Biochemist: The target is HigA, the antitoxin of a HigAB toxin-antitoxin module from Chitinophagaceae, or possibly one domain of it: MEHITSKKMYHETMAEIEAIMAKGSANLTPEDDEKLDRLSEAVEIWEAKHYPMPMKPDFKTVIYHVMITNGFNQTQLSEELRISKAYLSGLLKGSKNPNLDIVKSLHNRFHLDGNMLLDCV

The starting design is a nanobody, numbered sequentially along its chain: QVKLEESGGGSVQTGGSLRLTCAASGRTSSLKVMGWFRQAPGKEREFVSGINLKGGYTGYADSVKGRFTISRDNAKNTVDLQMNSLKPEDTAIYYCAAAVLYILYSDIGKYLYWGQGTQVTVSS

Co-folded model of the target and the binder:
Amino acid sequence: MEHITSKKMYHETMAEIEAIMAKGSANLTPEDDEKLDRLSEAVEIWEAKHYPMPMKPDFKTVIYHVMITNGFNQTQLSEELRISKAYLSGLLKGSKNPNLDIVKSLHNRFHLDGNMLLDCV
Amino acid sequence: QVKLEESGGGSVQTGGSLRLTCAASGRTSSLKVMGWFRQAPGKEREFVSGINLKGGYTGYADSVKGRFTISRDNAKNTVDLQMNSLKPEDTAIYYCAAAVLYILYSDIGKYLYWGQGTQVTVSS
Repeated sequence: MEHITSKKMYHETMAEIEAIMAKGSANLTPEDDEKLDRLSEAVEIWEAKHYPMPMKPDFKTVIYHVMITNGFNQTQLSEELRISKAYLSGLLKGSKNPNLDIVKSLHNRFHLDGNMLLDCV
Repeated sequence: QVKLEESGGGSVQTGGSLRLTCAASGRTSSLKVMGWFRQAPGKEREFVSGINLKGGYTGYADSVKGRFTISRDNAKNTVDLQMNSLKPEDTAIYYCAAAVLYILYSDIGKYLYWGQGTQVTVSS
């Protein structure tokens, strides 16, 4: 079984999964089920390697997880959180500290556990 | 294919508790996220709670935070929603849903499998 080896391949694999799911669960063939299993496993392995959701995540790991699971690049995430791209970039580099507003935004917009977010700051 | 069945619905008075269970059967090893949604008469289906089946991380809508607890039992392929301090506003049909990808819990369009729903009624 081939593994996902690039971010481009990751997004292509995600698009393929979405195309299968668009058929609706009642219309999936056994071949569709097998393909979904294979592709979703490949995606899971790639995400675990590049964007683990650890038992004690740091703030940048949480941000990368949100971007990967929602298909956002940094520009799209900054727009979603209503913050500047420069501020988001600084958070990811560690040159800026998260504040309560961005913790609230992550919690409210993405329904992430508030206690987990507070443990990251 | 995956089949989801909800149970545990019913009628309680304000301040009461109910525990909903969603049982998954079939190709359950592919499931990554499970969630609960609800729909009150005349309203759109809304997110209640979700759980990551690998890491156990949970999410809640603001309206239920502190009152509802989602939990999982991977050995039984079940997800439970413990609902405490129930209010008349919690009256709805509660739906279990499951996704084959790690998704934003509230993204209703990314859930592939859905249960038939169970009625919860909270009287004043």

How does it sit?

Structural biologist: All the structures and binding effects here are model predictions, and experiments might show otherwise. In CDR3, Leu101 rests on target Met14 and Ile17, Leu112 on Met21 and Ser25, and Leu104 on Phe110. Binder Lys32 and Lys54 form salt bridges with target Glu44, which also hydrogen-bonds to binder Tyr102. Binder Arg27 pairs with target Asp37.

Biochemist: After K54R, does the nanobody bind more or less avidly?

Structural biologist: Apparently neither; predicted binding is unchanged. In this CDR2 position, arginine makes the same salt bridge to target Glu44 as lysine, so either cation seems to serve. The starting design remains the parent sequence.

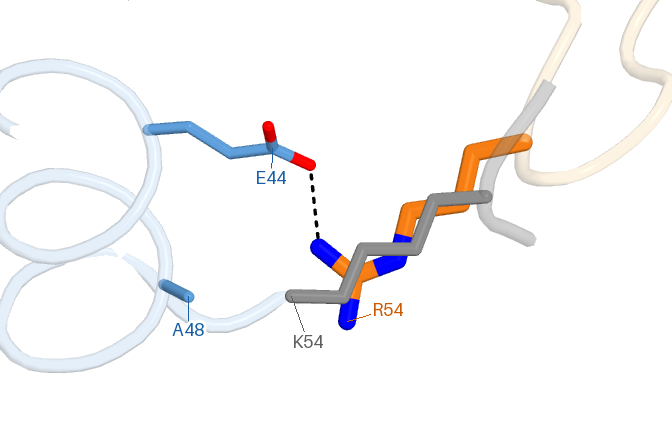
K54R beside target Glu44 and Ala48, with the old side chain gray, the new one orange and target residues blue. Here and below, any dashes link polar atoms that lie close in one sampled model; the description keeps to bonds found in a majority of the models.

Biochemist: Is K54R/T58Y/L112F a better binder than the parent sequence?

Structural biologist: No, they're predicted to be on par. Arg54 keeps the salt bridge, and the pose shifts. In CDR2, Thr58 only grazed target His111, whereas Tyr58 lies against target Pro57 and His65. Binder Phe112 extends leucine's contacts to target Gly24, Leu28 and Leu36. The extra packing brings no net gain, and nothing is kept.

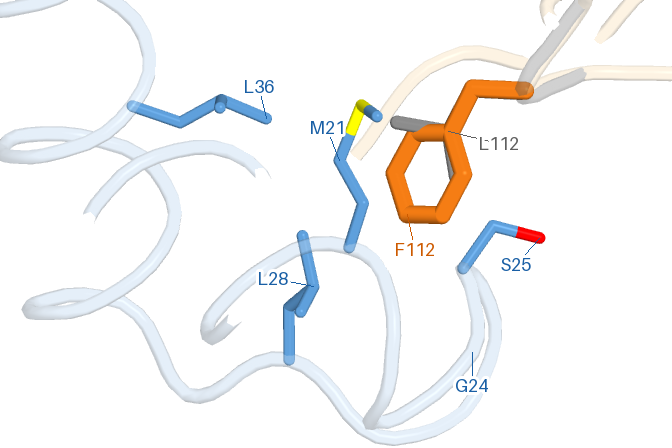
L112F among target Met21, Gly24, Ser25, Leu28 and Leu36, with the old binder laid onto the new pose.

Biochemist: Does G59S increase binding, decrease it or leave it unchanged?

Structural biologist: Unchanged, by prediction. Gly59 in CDR2 hardly reaches target His111, while serine hydrogen-bonds to its backbone in a shifted pose. That bond may merely replace one to water.

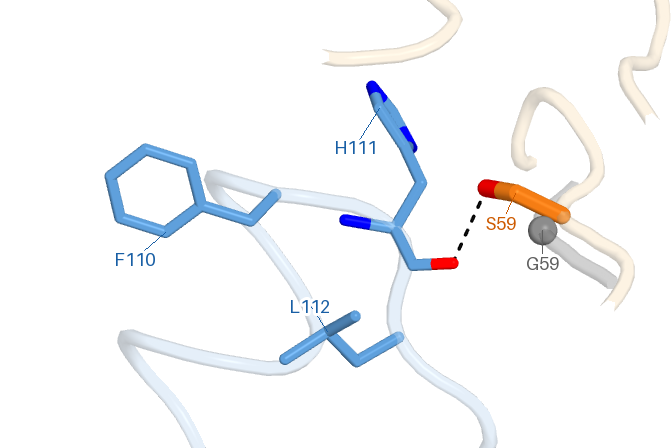
G59S near target Phe110, His111 and Leu112.

Biochemist: How would Y102N change the interaction?

Structural biologist: It likely wouldn't change the predicted strength. Asparagine gives up tyrosine's hydrogen bond and packing with target Glu44, and binder Lys54 loses its salt bridge too. The contacts don't explain why this costs so little.

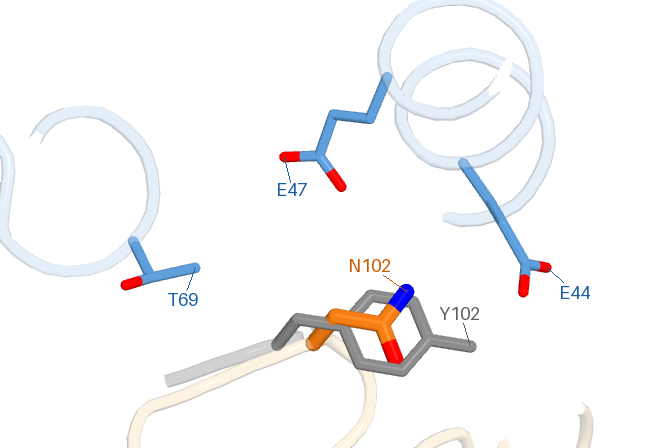
Y102N near target Glu44, Glu47 and Thr69.

Biochemist: Is binding lost with L101T/Y102I/L104V?

Structural biologist: Yes, predicted binding declines sharply, and the design has no reliable placement. The original CDR3 residues engaged target Met14, Ile17, Glu44 and Phe110. The replacements are all smaller and beta-branched, which might spoil the loop's fit, but no single substitution can be blamed.

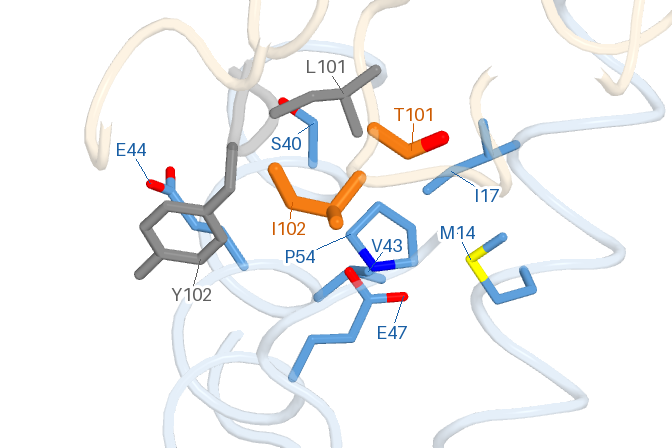
L101T and Y102I with target Met14, Ile17, Ser40, Val43, Glu44, Glu47 and Pro54.

Biochemist: How does the L112I design bind compared with the parent sequence?

Structural biologist: More weakly, the model predicts, and its pose is uncertain. Binder Leu112 lay against target Met21 and Ser25. Since the design carrying phenylalanine held its ground, I suspect the trouble is isoleucine's branch next to the backbone.

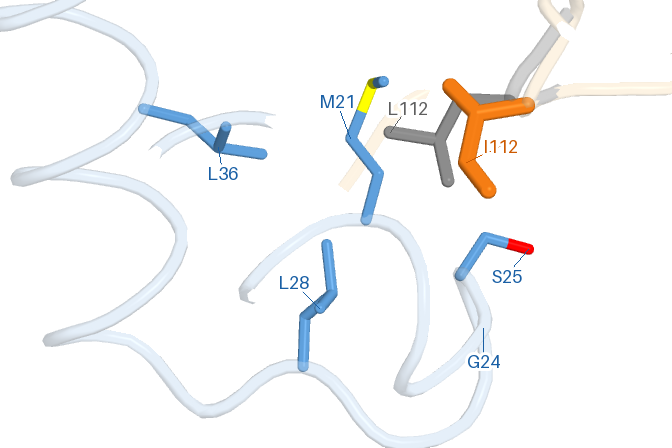
L112I laid onto the earlier pose, near target Met21, Gly24, Ser25, Leu28 and Leu36.

Biochemist: After I103L, is binding more or less avid?

Structural biologist: Less avid, the prediction suggests. Either side chain at this CDR3 position just brushes target Thr69, and binder Thr58 even gains a backbone hydrogen bond with target Asp113. The contacts offer no explanation for the decline.

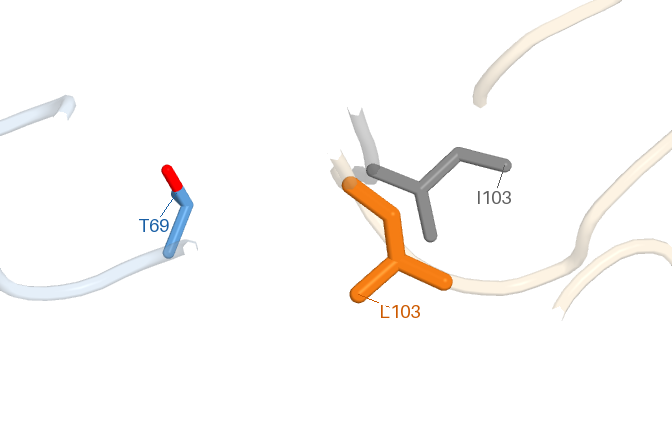
I103L beside target Thr69.

Biochemist: Does V100Q make a better binder?

Structural biologist: No, a far poorer one by prediction, with no dependable pose. Val100 in CDR3 only skims target Met21 and Ser40. Perhaps a longer, polar side chain cannot fit beside that methionine, or valine helps shape the loop.

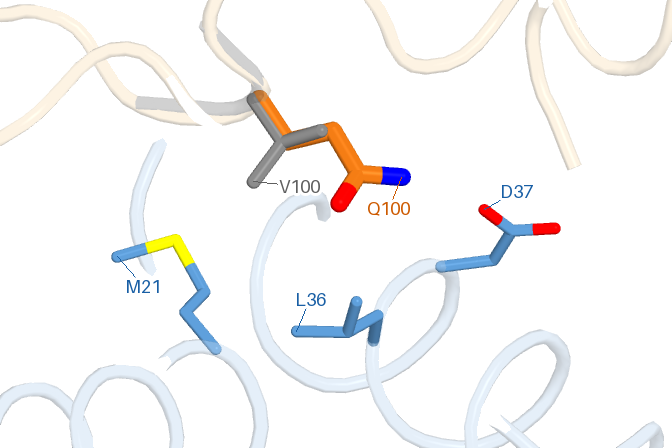
V100Q laid onto the earlier pose, near target Met21, Leu36 and Asp37.

Biochemist: How would you classify the effect of R27P/L104D/K110Y on binding?

Structural biologist: Greatly decreased in the model, which cannot settle on a pose. Proline in CDR1 cannot replace arginine's salt bridge to target Asp37. Aspartate puts a charge where leucine met target Phe110, and tyrosine removes a CDR3 cation near target Glu18. Any of these could contribute.

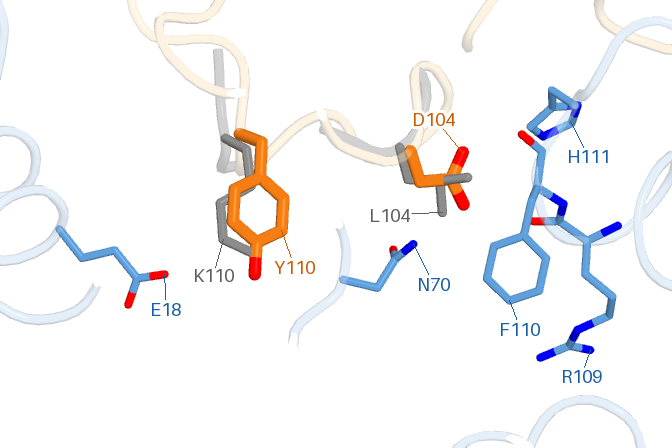
L104D and K110Y laid onto the earlier pose, with target Glu18, Asn70, Arg109, Phe110 and His111.

Biochemist: What would L101Q do to the interaction?

Structural biologist: It is predicted to weaken it greatly, leaving the placement unclear. Leu101 covered target Met14 and Ile17, and that nonpolar helical surface probably cannot repay glutamine's amide for shedding its water.

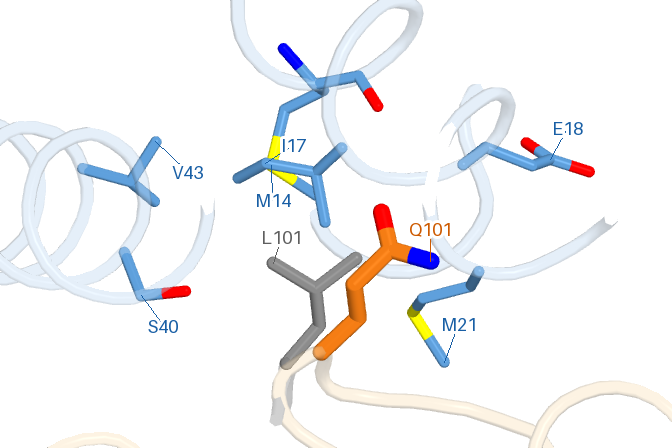
L101Q with target Met14, Ile17, Glu18, Met21, Ser40 and Val43.

Biochemist: Is binding lost with S29H/G55Y/G59L?

Structural biologist: No, it's predicted to improve, and this becomes the parent sequence. Ser29 in CDR1 and Gly55 in CDR2 had no steady partners. In a shifted pose, His29 grazes target Asp37, Tyr55 lies on target His65 and Thr69, and Leu59 leaves target His111 for Glu80. Binder Asn52 now hydrogen-bonds to the Thr69 backbone, and binder Tyr57 to His65. CDR2 seems better seated, though this design cannot apportion the credit.

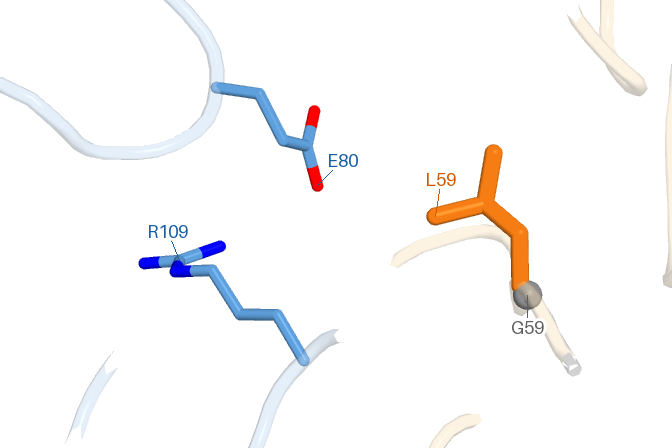
G59L near target Glu80 and Arg109, with the old binder laid onto the new pose.

Biochemist: How does Y55F/L101M/K110R bind compared with the new parent sequence?

Structural biologist: Far more weakly, by prediction, with no trustworthy pose. Phenylalanine drops the hydroxyl from the ring lying on target His65 and Thr69. Methionine puts a more flexible chain where leucine met target Met14 and Ile17. Arginine reshapes a cation that now pairs with target Glu18. Each looks conservative, and their effects can't be separated.

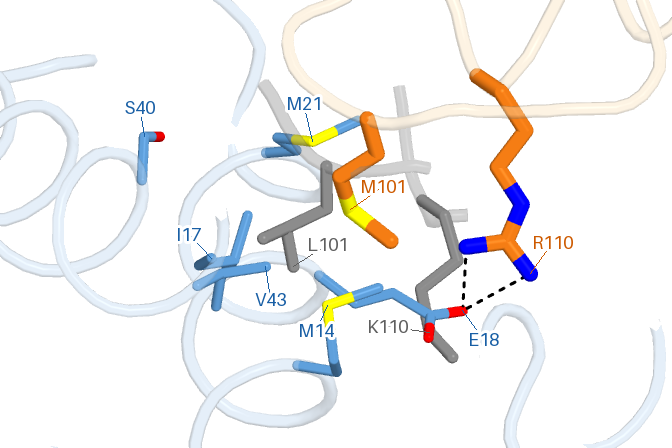
L101M and K110R with target Met14, Ile17, Glu18, Met21, Ser40 and Val43.

Biochemist: Does T58R make binding more or less avid?

Structural biologist: More avid, the model suggests, so it joins the parent sequence. Threonine packed and hydrogen-bonded with target His111; Arg58 instead uses its backbone to bond to target Arg109. Binder Lys65 also no longer sits close to Arg109, which may ease repulsion, although binder Leu104 loses a backbone bond to target Asn70. The benefit may be indirect.

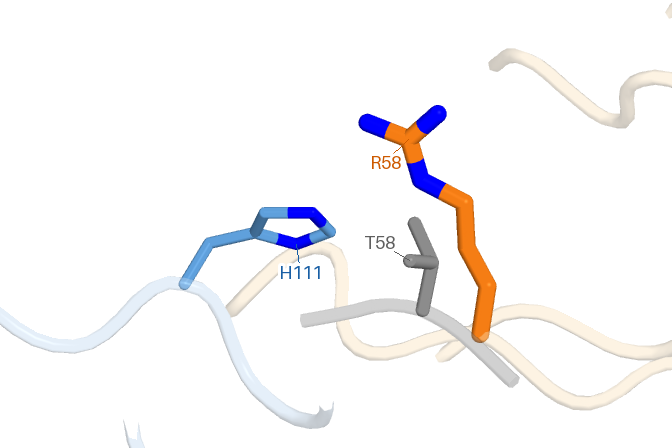
T58R beside target His111.

Biochemist: Is the Y55N design a better binder than the parent sequence?

Structural biologist: No, it's predicted to be much poorer. Asparagine finds no lasting contact where tyrosine covered target His65 and Thr69. Binder Asn52 and Tyr57 lose their holds on those residues too, and a new hydrogen bond from binder His29 to target Asp37 doesn't compensate. The ring appears to brace this part of CDR2.

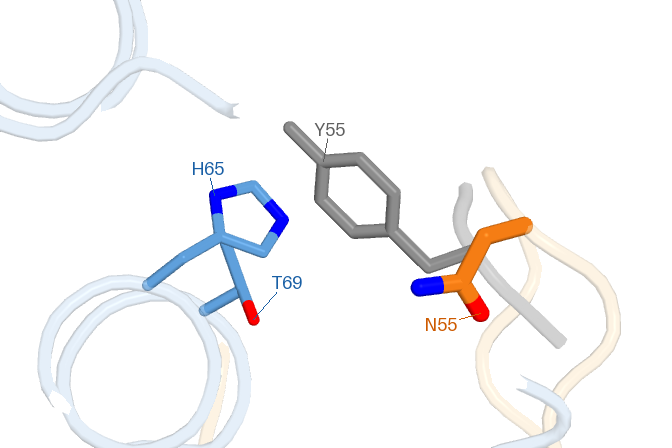
Y55N near target His65 and Thr69.

Biochemist: With R58Y, is binding increased, decreased or unchanged?

Structural biologist: Increased, by prediction, and it is carried forward. Tyr58 keeps the backbone bond to target Arg109 while packing and hydrogen-bonding with target His111. Binder His29 bonds to target Asp37, and binder Tyr102 trades packing on target Glu44 for Ile68. Tyrosine here brought no gain within K54R/T58Y/L112F, where it faced other residues, so its value probably depends on the pose.

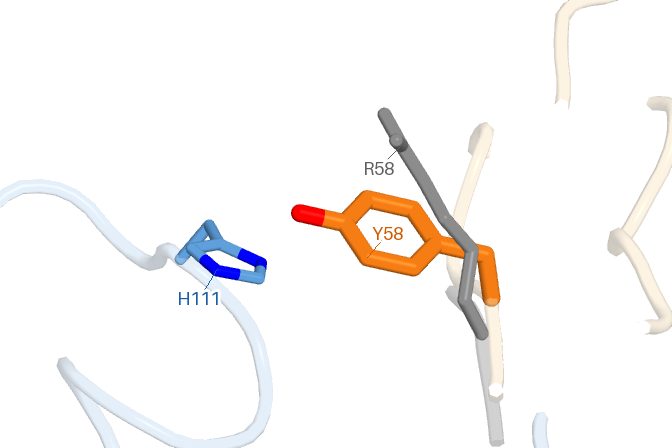
R58Y beside target His111.

Biochemist: How would I103S/L104P/L112N change the interaction?

Structural biologist: It should weaken it severely, according to the model, and no convincing pose emerges. In the parent sequence, Ile103 is near target Asn70 and Gly71, Leu104 rests on target Gly71, Phe72 and Gln76, and Leu112 on target Met21 and Ser25. Losing so much nonpolar surface while proline constrains CDR3 could explain it, but the individual costs are unknown.

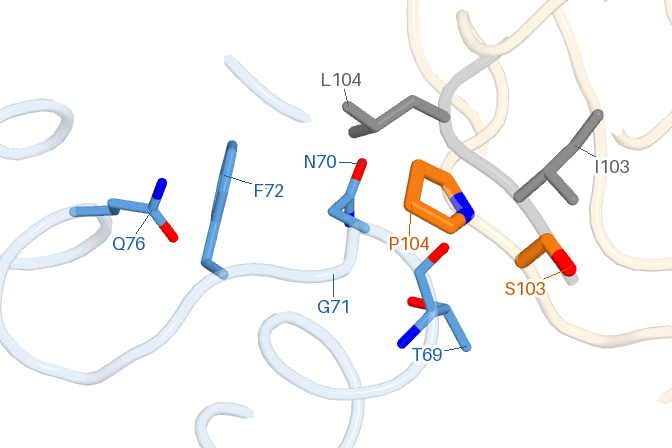
L104P and I103S with target Thr69, Asn70, Gly71, Phe72 and Gln76.

Biochemist: Which design is best overall?

Structural biologist: S29H/G55Y/T58Y/G59L relative to the start. It has a confidently modelled interface and is predicted to bind far better than the starting design: QVKLEESGGGSVQTGGSLRLTCAASGRTHSLKVMGWFRQAPGKEREFVSGINLKYGYYLYADSVKGRFTISRDNAKNTVDLQMNSLKPEDTAIYYCAAAVLYILYSDIGKYLYWGQGTQVTVSS

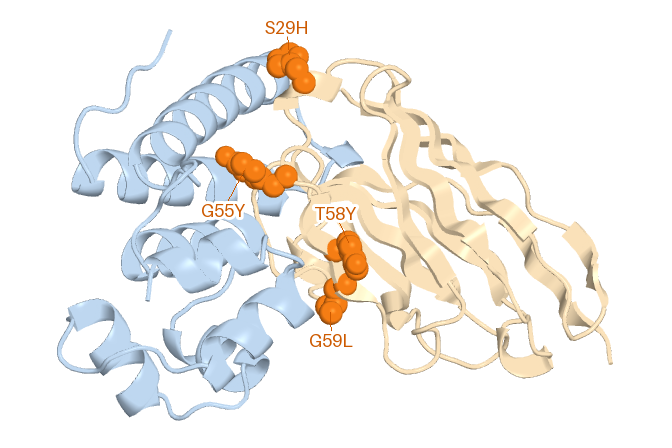
The final complex, with the target pale blue, the binder pale orange and side chains that differ from the start as orange spheres.

Biochemist: So what does this target want from a binder?

Structural biologist: The predictions favor nonpolar CDR3 side chains against the target's Met14, Ile17 and Met21: valine at binder position 100 and leucine at 101 and 112, with phenylalanine apparently tolerated at 112. They also favor keeping binder Ile103, and Leu104 stays throughout, though it is never changed alone.

In CDR2, they favor tyrosines at 55 and 57 against target His65 and Thr69 and, in that pose, tyrosine at 58 against target His111. Around these, binder Arg27, Lys32, Lys54 and Lys110 meet the target's acidic Asp37, Glu44, Glu47 and Glu18, though Lys54 can be arginine and Tyr102 nearby tolerates asparagine in the starting design.

They disfavor glutamine at binder 100 or 101, a small polar residue at 55, and swapping leucine and isoleucine at 103 or 112. An added contact alone is no assurance of tighter predicted binding.